# Substitutions in a minibinder against a phage portal protein

The target was a phage portal protein, or possibly one domain of it.

Target sequence: MENMTLTGFLSENAIKPACVEFVASKRFKGANGKPIAWQITPISNDENRAIADRNRKKSFVPGTRETQVHLDQDQYVNDLICACVTYPNLNSEELQNSYNAVGAGELVRLMLTPGEYSDLFQAVMQANNFEAGMDEKIKAVKN

Starting minibinder: SDDDDEELYKKVRKAYKIVKKESDDKGISDEELFKKLIQYLYIKYDADVLKLFMLARKVMKED

Modelled complex:
Amino acid sequence: MENMTLTGFLSENAIKPACVEFVASKRFKGANGKPIAWQITPISNDENRAIADRNRKKSFVPGTRETQVHLDQDQYVNDLICACVTYPNLNSEELQNSYNAVGAGELVRLMLTPGEYSDLFQAVMQANNFEAGMDEKIKAVKN
Amino acid sequence: SDDDDEELYKKVRKAYKIVKKESDDKGISDEELFKKLIQYLYIKYDADVLKLFMLARKVMKED
């Protein structure tokens, strides 16, 4: 009797999503004088859903007592960036203190210009969309 | 599939036209327009939030 194996699907055997290096700003240079690349690590669908869930806002449907739920977009983007950036360590107390920041979210907003922040968000979306886009295509075919 | 992605893209384009027309009447910024578009799509569609953001940015850039 031939048994179908699940070995390739086991978490220890599956290829992990690739980390992406991205130079968010040329203003951060290493000892060699070269810009330091940030490391961006994709997150799981469950982690993304959790970030979206904690950034929901409730409001009343006009003229009723019922509520509707909407996404706090600015906070979702900020939380997603902080979840995906694995280097520099945005949770570092030393780094946060150097910018007079409270928490990773404020730190990253203070470290980057608006354009650099937007570019980082694009890199984060692209890093996750590579894996999430493939998952969505596979999911859509199966539905 | 590419067909499903194309259909979502068309829905985002249609939503954008609706939201943009309302926004042009009020003179809001592109950043505020993006926020309104994402809010509309997030409420209306149970799709991957990252995909909605990517498609919304794409549609607005094309306009």

All structures and binding outcomes described here were predicted computationally, and none was measured.

## Round 1: p.Asp2Asn

The substitution p.Asp2Asn scored far above the starting design and was carried forward. In the binder's N-terminal loop, Asp2 had formed a salt bridge with target Lys137, whereas the neutral Asn2 made no lasting contact. Hydrogen bonds appeared elsewhere, between binder Gln39 and the backbone of target Val69, and between the backbone of binder Leu50 and target Tyr76. The binder may have settled differently, but the local contacts did not explain so large a gain.

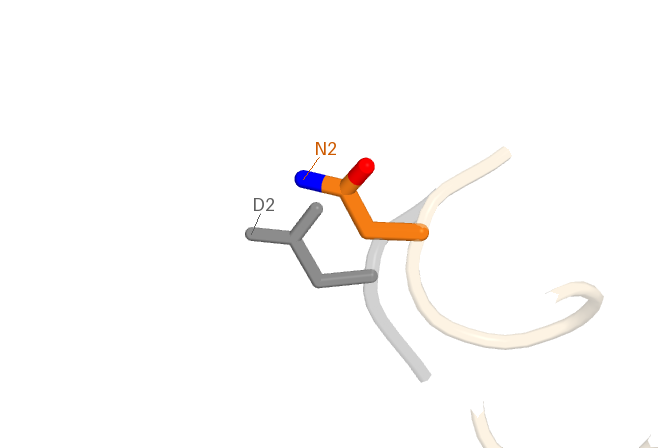
The p.Asp2Asn site, with the old binder overlaid on the new pose and no target residue near enough to draw; close-ups show old side chains in gray, new ones in orange and target residues in blue. Dashes in these pictures mark polar contacts in a single prediction; the description keeps to bonds found in a majority of the models.

## Round 2: p.Val49Met/p.Phe53Leu

With p.Val49Met/p.Phe53Leu, the design scored far below the best design so far, and no reliable pose emerged. Both positions lay in binder helix 3. Val49 had rested against target Ala52 and Tyr76, and Phe53 against target Leu71, Gln73, Tyr76, Val77 and Phe121. Leucine may have underfilled that largely hydrophobic site, or methionine may have crowded its own; the effects could not be separated.

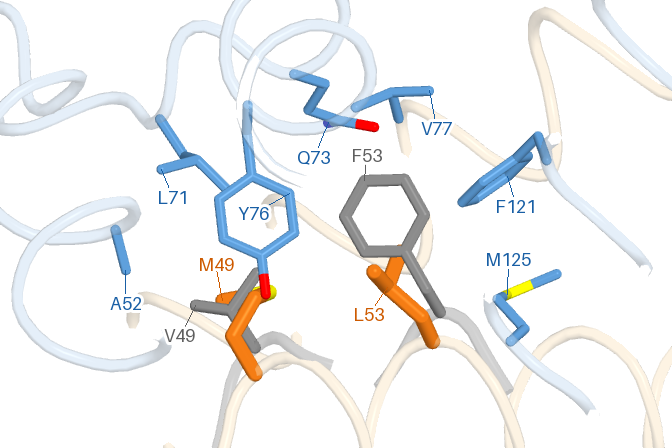
The p.Val49Met/p.Phe53Leu sites, with target residues including Ala52, Leu71, Tyr76 and Phe121.

## Round 3: p.Phe53Tyr/p.Arg57Leu

The pair p.Phe53Tyr/p.Arg57Leu scored far below the best design so far, leaving the binder's placement uncertain. Tyrosine added a hydroxyl to the ring at binder position 53, a possible liability in nonpolar surroundings. One turn along helix 3, leucine replaced the long arginine that had lain against target Met125. Either substitution could have been responsible.

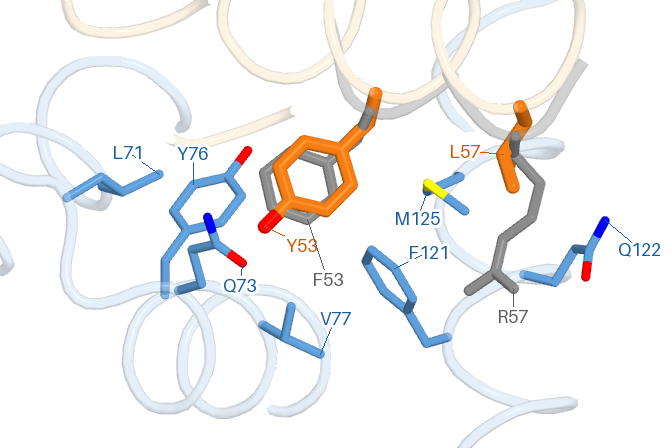
The p.Phe53Tyr/p.Arg57Leu sites, with target residues including Tyr76, Val77, Phe121 and Met125.

## Round 4: p.Lys58Ile

The p.Lys58Ile variant scored above the best design so far and replaced it. Lys58, in binder helix 3, had had no consistent partner, but Ile58 packed against target Met134 and Ile138. A branched hydrocarbon probably suited this nonpolar patch better than a flexible, charged chain. Binder Asp5, Leu50 and Phe53 also gained packing against target Lys137, Leu80 and Met125, respectively, while the hydrogen bond from binder Gln39 to target Val69 disappeared.

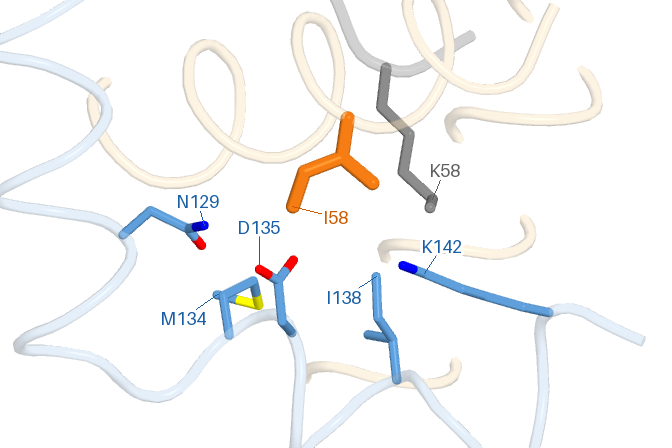
The p.Lys58Ile site, with target residues including Met134 and Ile138.

## Round 5: p.Gln39Ser/p.Met54Val

Together, p.Gln39Ser/p.Met54Val scored above the best design so far, and both were retained. In binder helix 2, Gln39 had leaned on target His70; the shorter serine hydrogen-bonded to target Gln73 instead. In helix 3, Met54 had spread across target Met125, Asn128, Asn129 and Ala132, whereas valine touched Asn129 and Met134.

Binder Phe34 and Phe53 gained contacts with target Phe121 and Val77, respectively, although binder Tyr42 lost its hydrogen bond to target Arg56. The smaller side chains may have let the helices seat more closely, but neither could be credited alone.

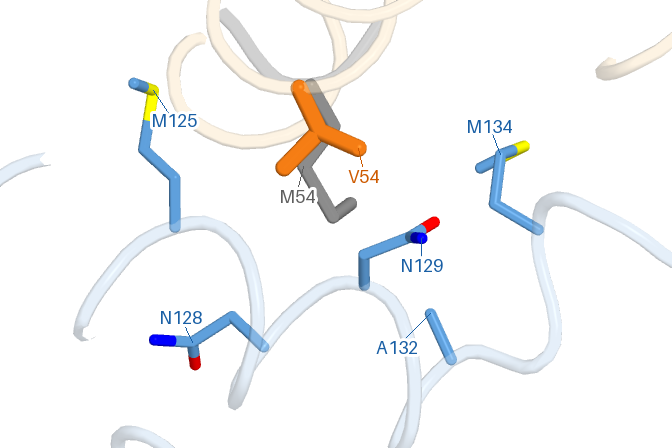
The p.Met54Val site, with target Met125, Asn128, Asn129, Ala132 and Met134.

## Round 6: p.Lys51Trp

Introducing p.Lys51Trp gave a design that scored far below the best design so far. Lys51, in binder helix 3, had only grazed target Met134. Tryptophan packed against that methionine, but binder Ile58 lost its hold on it. The bulky indole thus appeared to displace an existing contact in making its own.

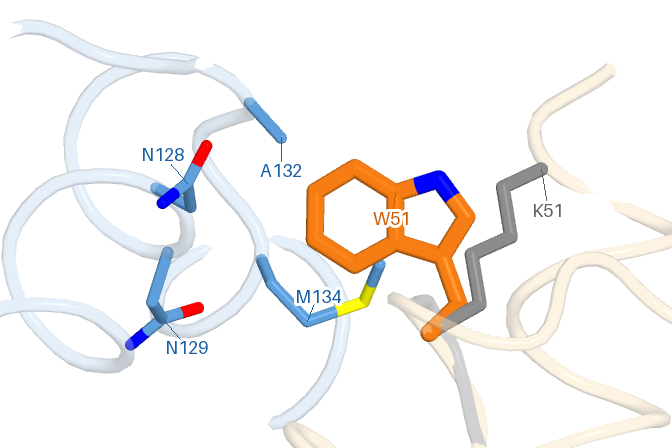
The p.Lys51Trp site, with target Asn128, Asn129, Ala132 and Met134.

## Round 7: p.Val49Leu

The p.Val49Leu design scored below the best design so far. Leucine kept the contacts of binder Val49 with target Ala52 and Tyr76 and also reached Leu71. However, binder Tyr9, Phe53 and Val54 parted from target Lys142, Val77 and Met134, respectively. The longer side chain may have propped up the start of helix 3, loosening the packing elsewhere.

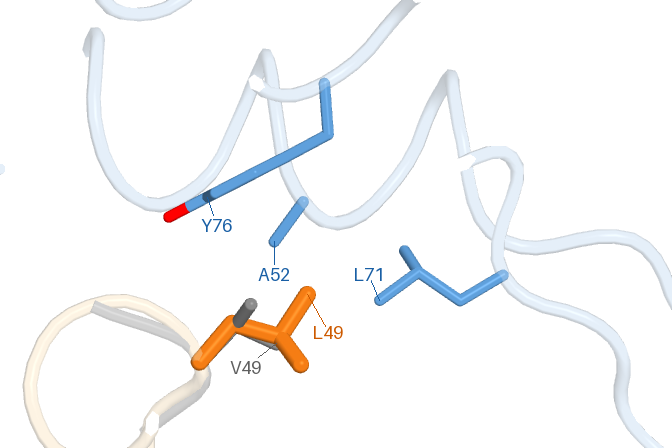
The p.Val49Leu site, with target Ala52, Leu71 and Tyr76.

## Round 8: p.Ile38Leu

The variant carrying p.Ile38Leu scored far below the best design so far and could not be placed with confidence. Ile38, in binder helix 2, had packed against target Gln73. Leucine has the same size and similar hydrophobicity but branches one carbon farther out, so shape probably mattered, either at the interface or within the binder's own fold.

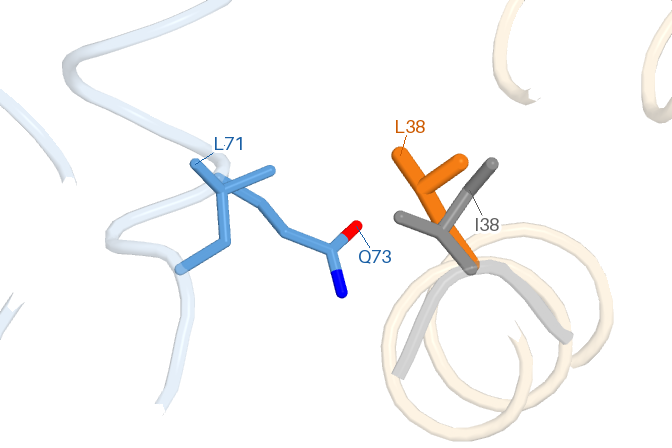
The p.Ile38Leu variant overlaid on the earlier pose, with target Leu71 and Gln73.

## Round 9: p.Tyr9Phe/p.Leu50Phe

The combination p.Tyr9Phe/p.Leu50Phe scored far below the best design so far. In binder helix 1, Tyr9 had contacted target Ile138, Val141 and Lys142; without the hydroxyl, only Val141 remained. In helix 3, Phe50 kept target Leu80 and Asn128 and added Met125, but lost leucine's contact with Asn48 and the backbone hydrogen bond to Tyr76. Binder Phe34 and Val54 also separated from target Phe121 and Asn129, respectively. This round alone could not apportion the loss.

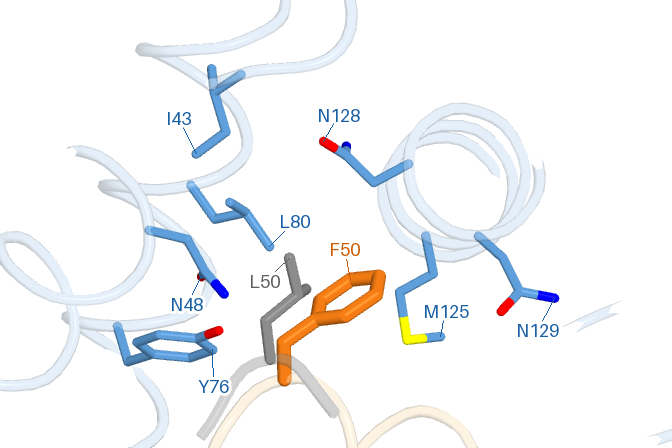
The p.Leu50Phe site in the double variant, with target residues including Asn48, Tyr76, Leu80 and Met125.

## Round 10: p.Leu50Phe

On its own, p.Leu50Phe scored far below the best design so far, so it was sufficient for a large drop. The ring reached target Leu80, Met125, Asn128 and Phe130, again at the expense of the Asn48 contact and the hydrogen bond to Tyr76. Binder Phe34, Val54 and Ile58 lost their respective contacts with target Phe121, Asn129 and Met134. Phenylalanine seemed too bulky to fit without shifting the binder.

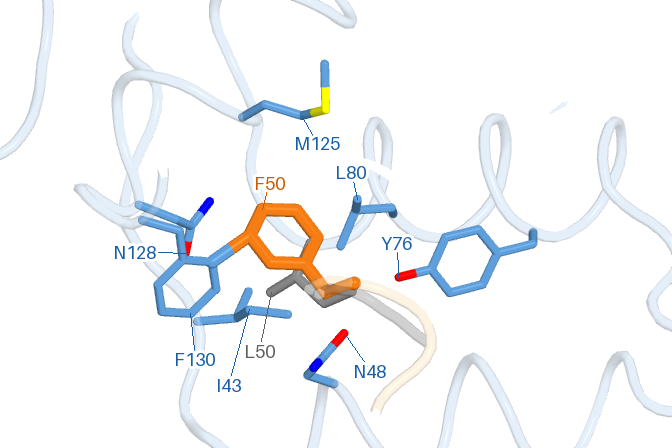
The p.Leu50Phe site, with target residues including Tyr76, Leu80, Asn128 and Phe130.

## Round 11: p.Glu6Lys

The charge reversal p.Glu6Lys scored about level with the best design so far and was not adopted. Both side chains packed against target Val141 from binder helix 1. That contact probably relied on the hydrocarbon stretch they share, leaving the terminal charge unimportant.

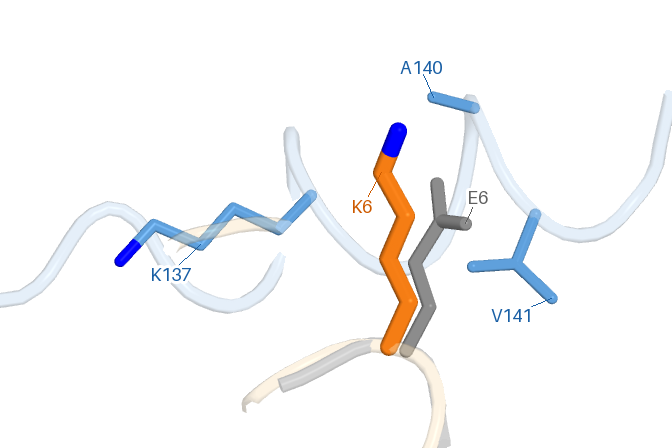
The p.Glu6Lys site, with target Lys137, Ala140 and Val141.

## Round 12: p.Leu50Arg/p.Phe53Val

With p.Leu50Arg/p.Phe53Val, the binder scored far below the best design so far, and its pose was unreliable. Arginine brought a charge to the position where binder Leu50 had met target Leu80. Valine removed the ring that had spanned target Leu71, Tyr76, Val77, Phe121 and Met125. A buried charge, an empty cavity or both could have accounted for the result.

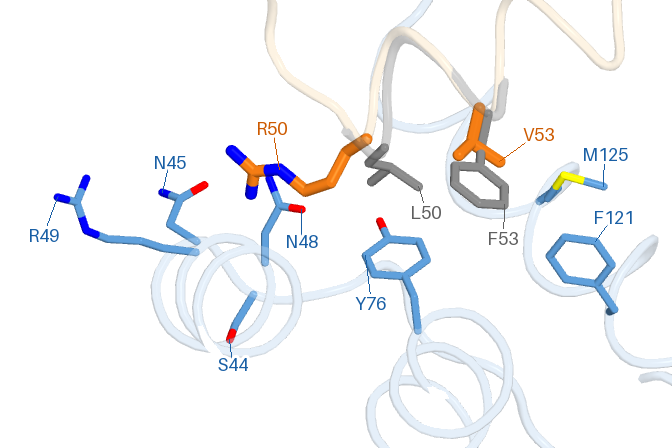
The p.Leu50Arg/p.Phe53Val variant overlaid on the earlier pose, with target residues including Asn48, Tyr76, Phe121 and Met125.

## Round 13: p.Ile38Tyr/p.Val49Leu

The p.Ile38Tyr/p.Val49Leu pair scored far below the best design so far and yielded no trustworthy pose. It enlarged the binder side chains facing target Gln73 and target Ala52 and Tyr76, respectively. Because p.Val49Leu alone had cost less, tyrosine probably added to the damage, consistent with a need for isoleucine's shape at binder position 38.

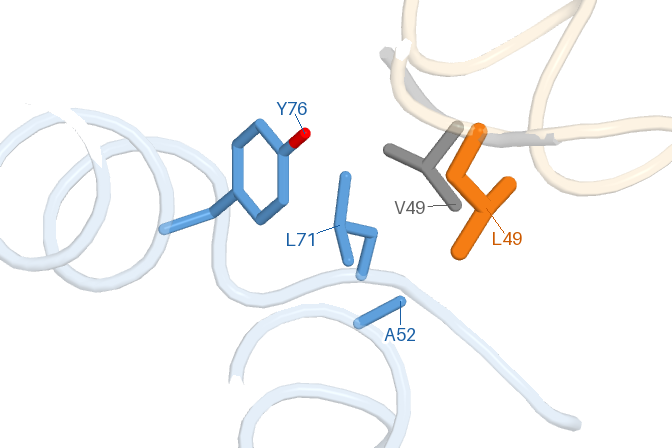
The p.Val49Leu site of the double variant overlaid on the earlier pose, with target Ala52, Leu71 and Tyr76.

## Round 14: p.Arg13Glu

The substitution p.Arg13Glu scored roughly the same as the best design so far and was set aside. Arg13, in binder helix 1, had merely brushed target Val141, and glutamate found no stable partner, suggesting a peripheral position. Binder Val54 and Ile58 both lost contact with target Met134 without evident cost, a caution against reading too much into that contact.

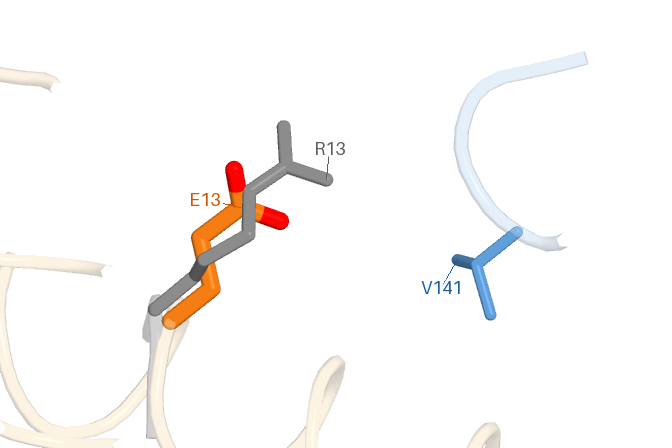
The p.Arg13Glu site, with target Val141.

## Round 15: p.Tyr42Val/p.Met54 restored (p.Val54Met)

The double substitution p.Tyr42Val/p.Val54Met scored below the best design so far. In binder helix 2, Tyr42 had covered target Val69, His70 and Leu71, and the smaller valine lost His70. The restored binder Met54 regained target Met125 and Asn128 but gave up Met134, while binder Phe53 lost target Val77. This partly reversed the packing of round 5, although the missing tyrosine ring could equally have caused the decline.

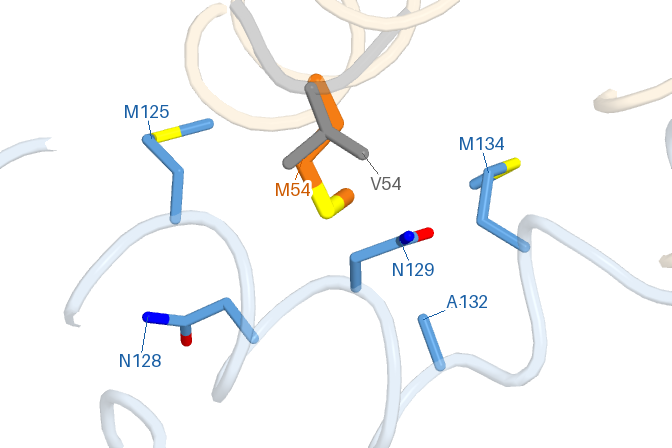
The p.Val54Met site, with target Met125, Asn128, Asn129, Ala132 and Met134.

## Round 16: p.Ser39Asp

The p.Ser39Asp variant scored on a par with the best design so far, which stayed in place. Aspartate preserved the hydrogen bond from binder helix 2 to target Gln73, suggesting that either short polar side chain could serve. A distant salt bridge between binder Glu62 and target Lys142 was lost with no apparent penalty.

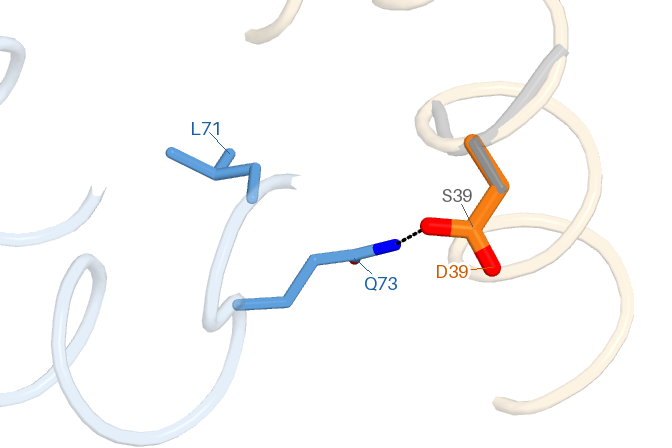
The p.Ser39Asp site, with target Leu71 and Gln73.

## Round 17: p.Ile43Leu

With p.Ile43Leu, the design scored neither clearly above nor below the best design so far and was not kept. Both isomers made only glancing contact with target Val69 from binder helix 2, and binder Val54 again slipped from target Met134. Unlike position 38, this marginal site seemed indifferent to branching.

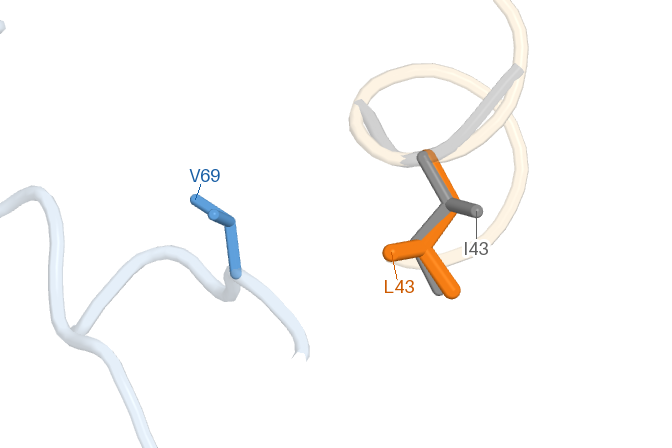
The p.Ile43Leu site, with target Val69.

## The final design and the target's preferences

The best design overall came from round 5 and carried p.Asp2Asn/p.Gln39Ser/p.Met54Val/p.Lys58Ile. It scored far above the start, with a confidently predicted interface.

Final sequence: SNDDDEELYKKVRKAYKIVKKESDDKGISDEELFKKLISYLYIKYDADVLKLFVLARIVMKED

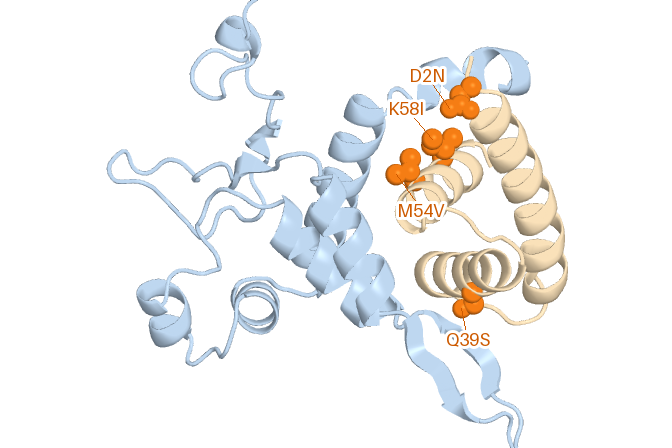
The final complex, with the target in pale blue, the binder in pale orange and side chains that differ from the start as orange spheres.

The predictions favored a closely fitted hydrophobic face on binder helix 3: compact Val49 against target Ala52 and Tyr76, Leu50 against target Leu80, and Ile58 beside target Met134 and Ile138. Binder Phe53 lay at its center, among target Leu71, Tyr76, Val77, Phe121 and Met125. Every variant replacing it scored far lower, though each carried a second substitution.

On helix 2, the predictions favored Ile38 and a short hydrogen-bonding residue at position 39, both facing target Gln73, with Ser39 having arrived jointly with the small Val54. Binder Tyr42 covered target Val69 to Leu71, and Tyr9 on helix 1 lay along target Ile138, Val141 and Lys142, but neither was tested alone. Neutral asparagine was preferred to aspartate at binder position 2, while positions 6, 13 and 43 tolerated the changes tried.

The predictions argued against extra bulk at binder positions 49, 50 and 51 and against reshaping position 38. At the helix 3 sites, larger side chains made new contacts of their own but cost others across the interface.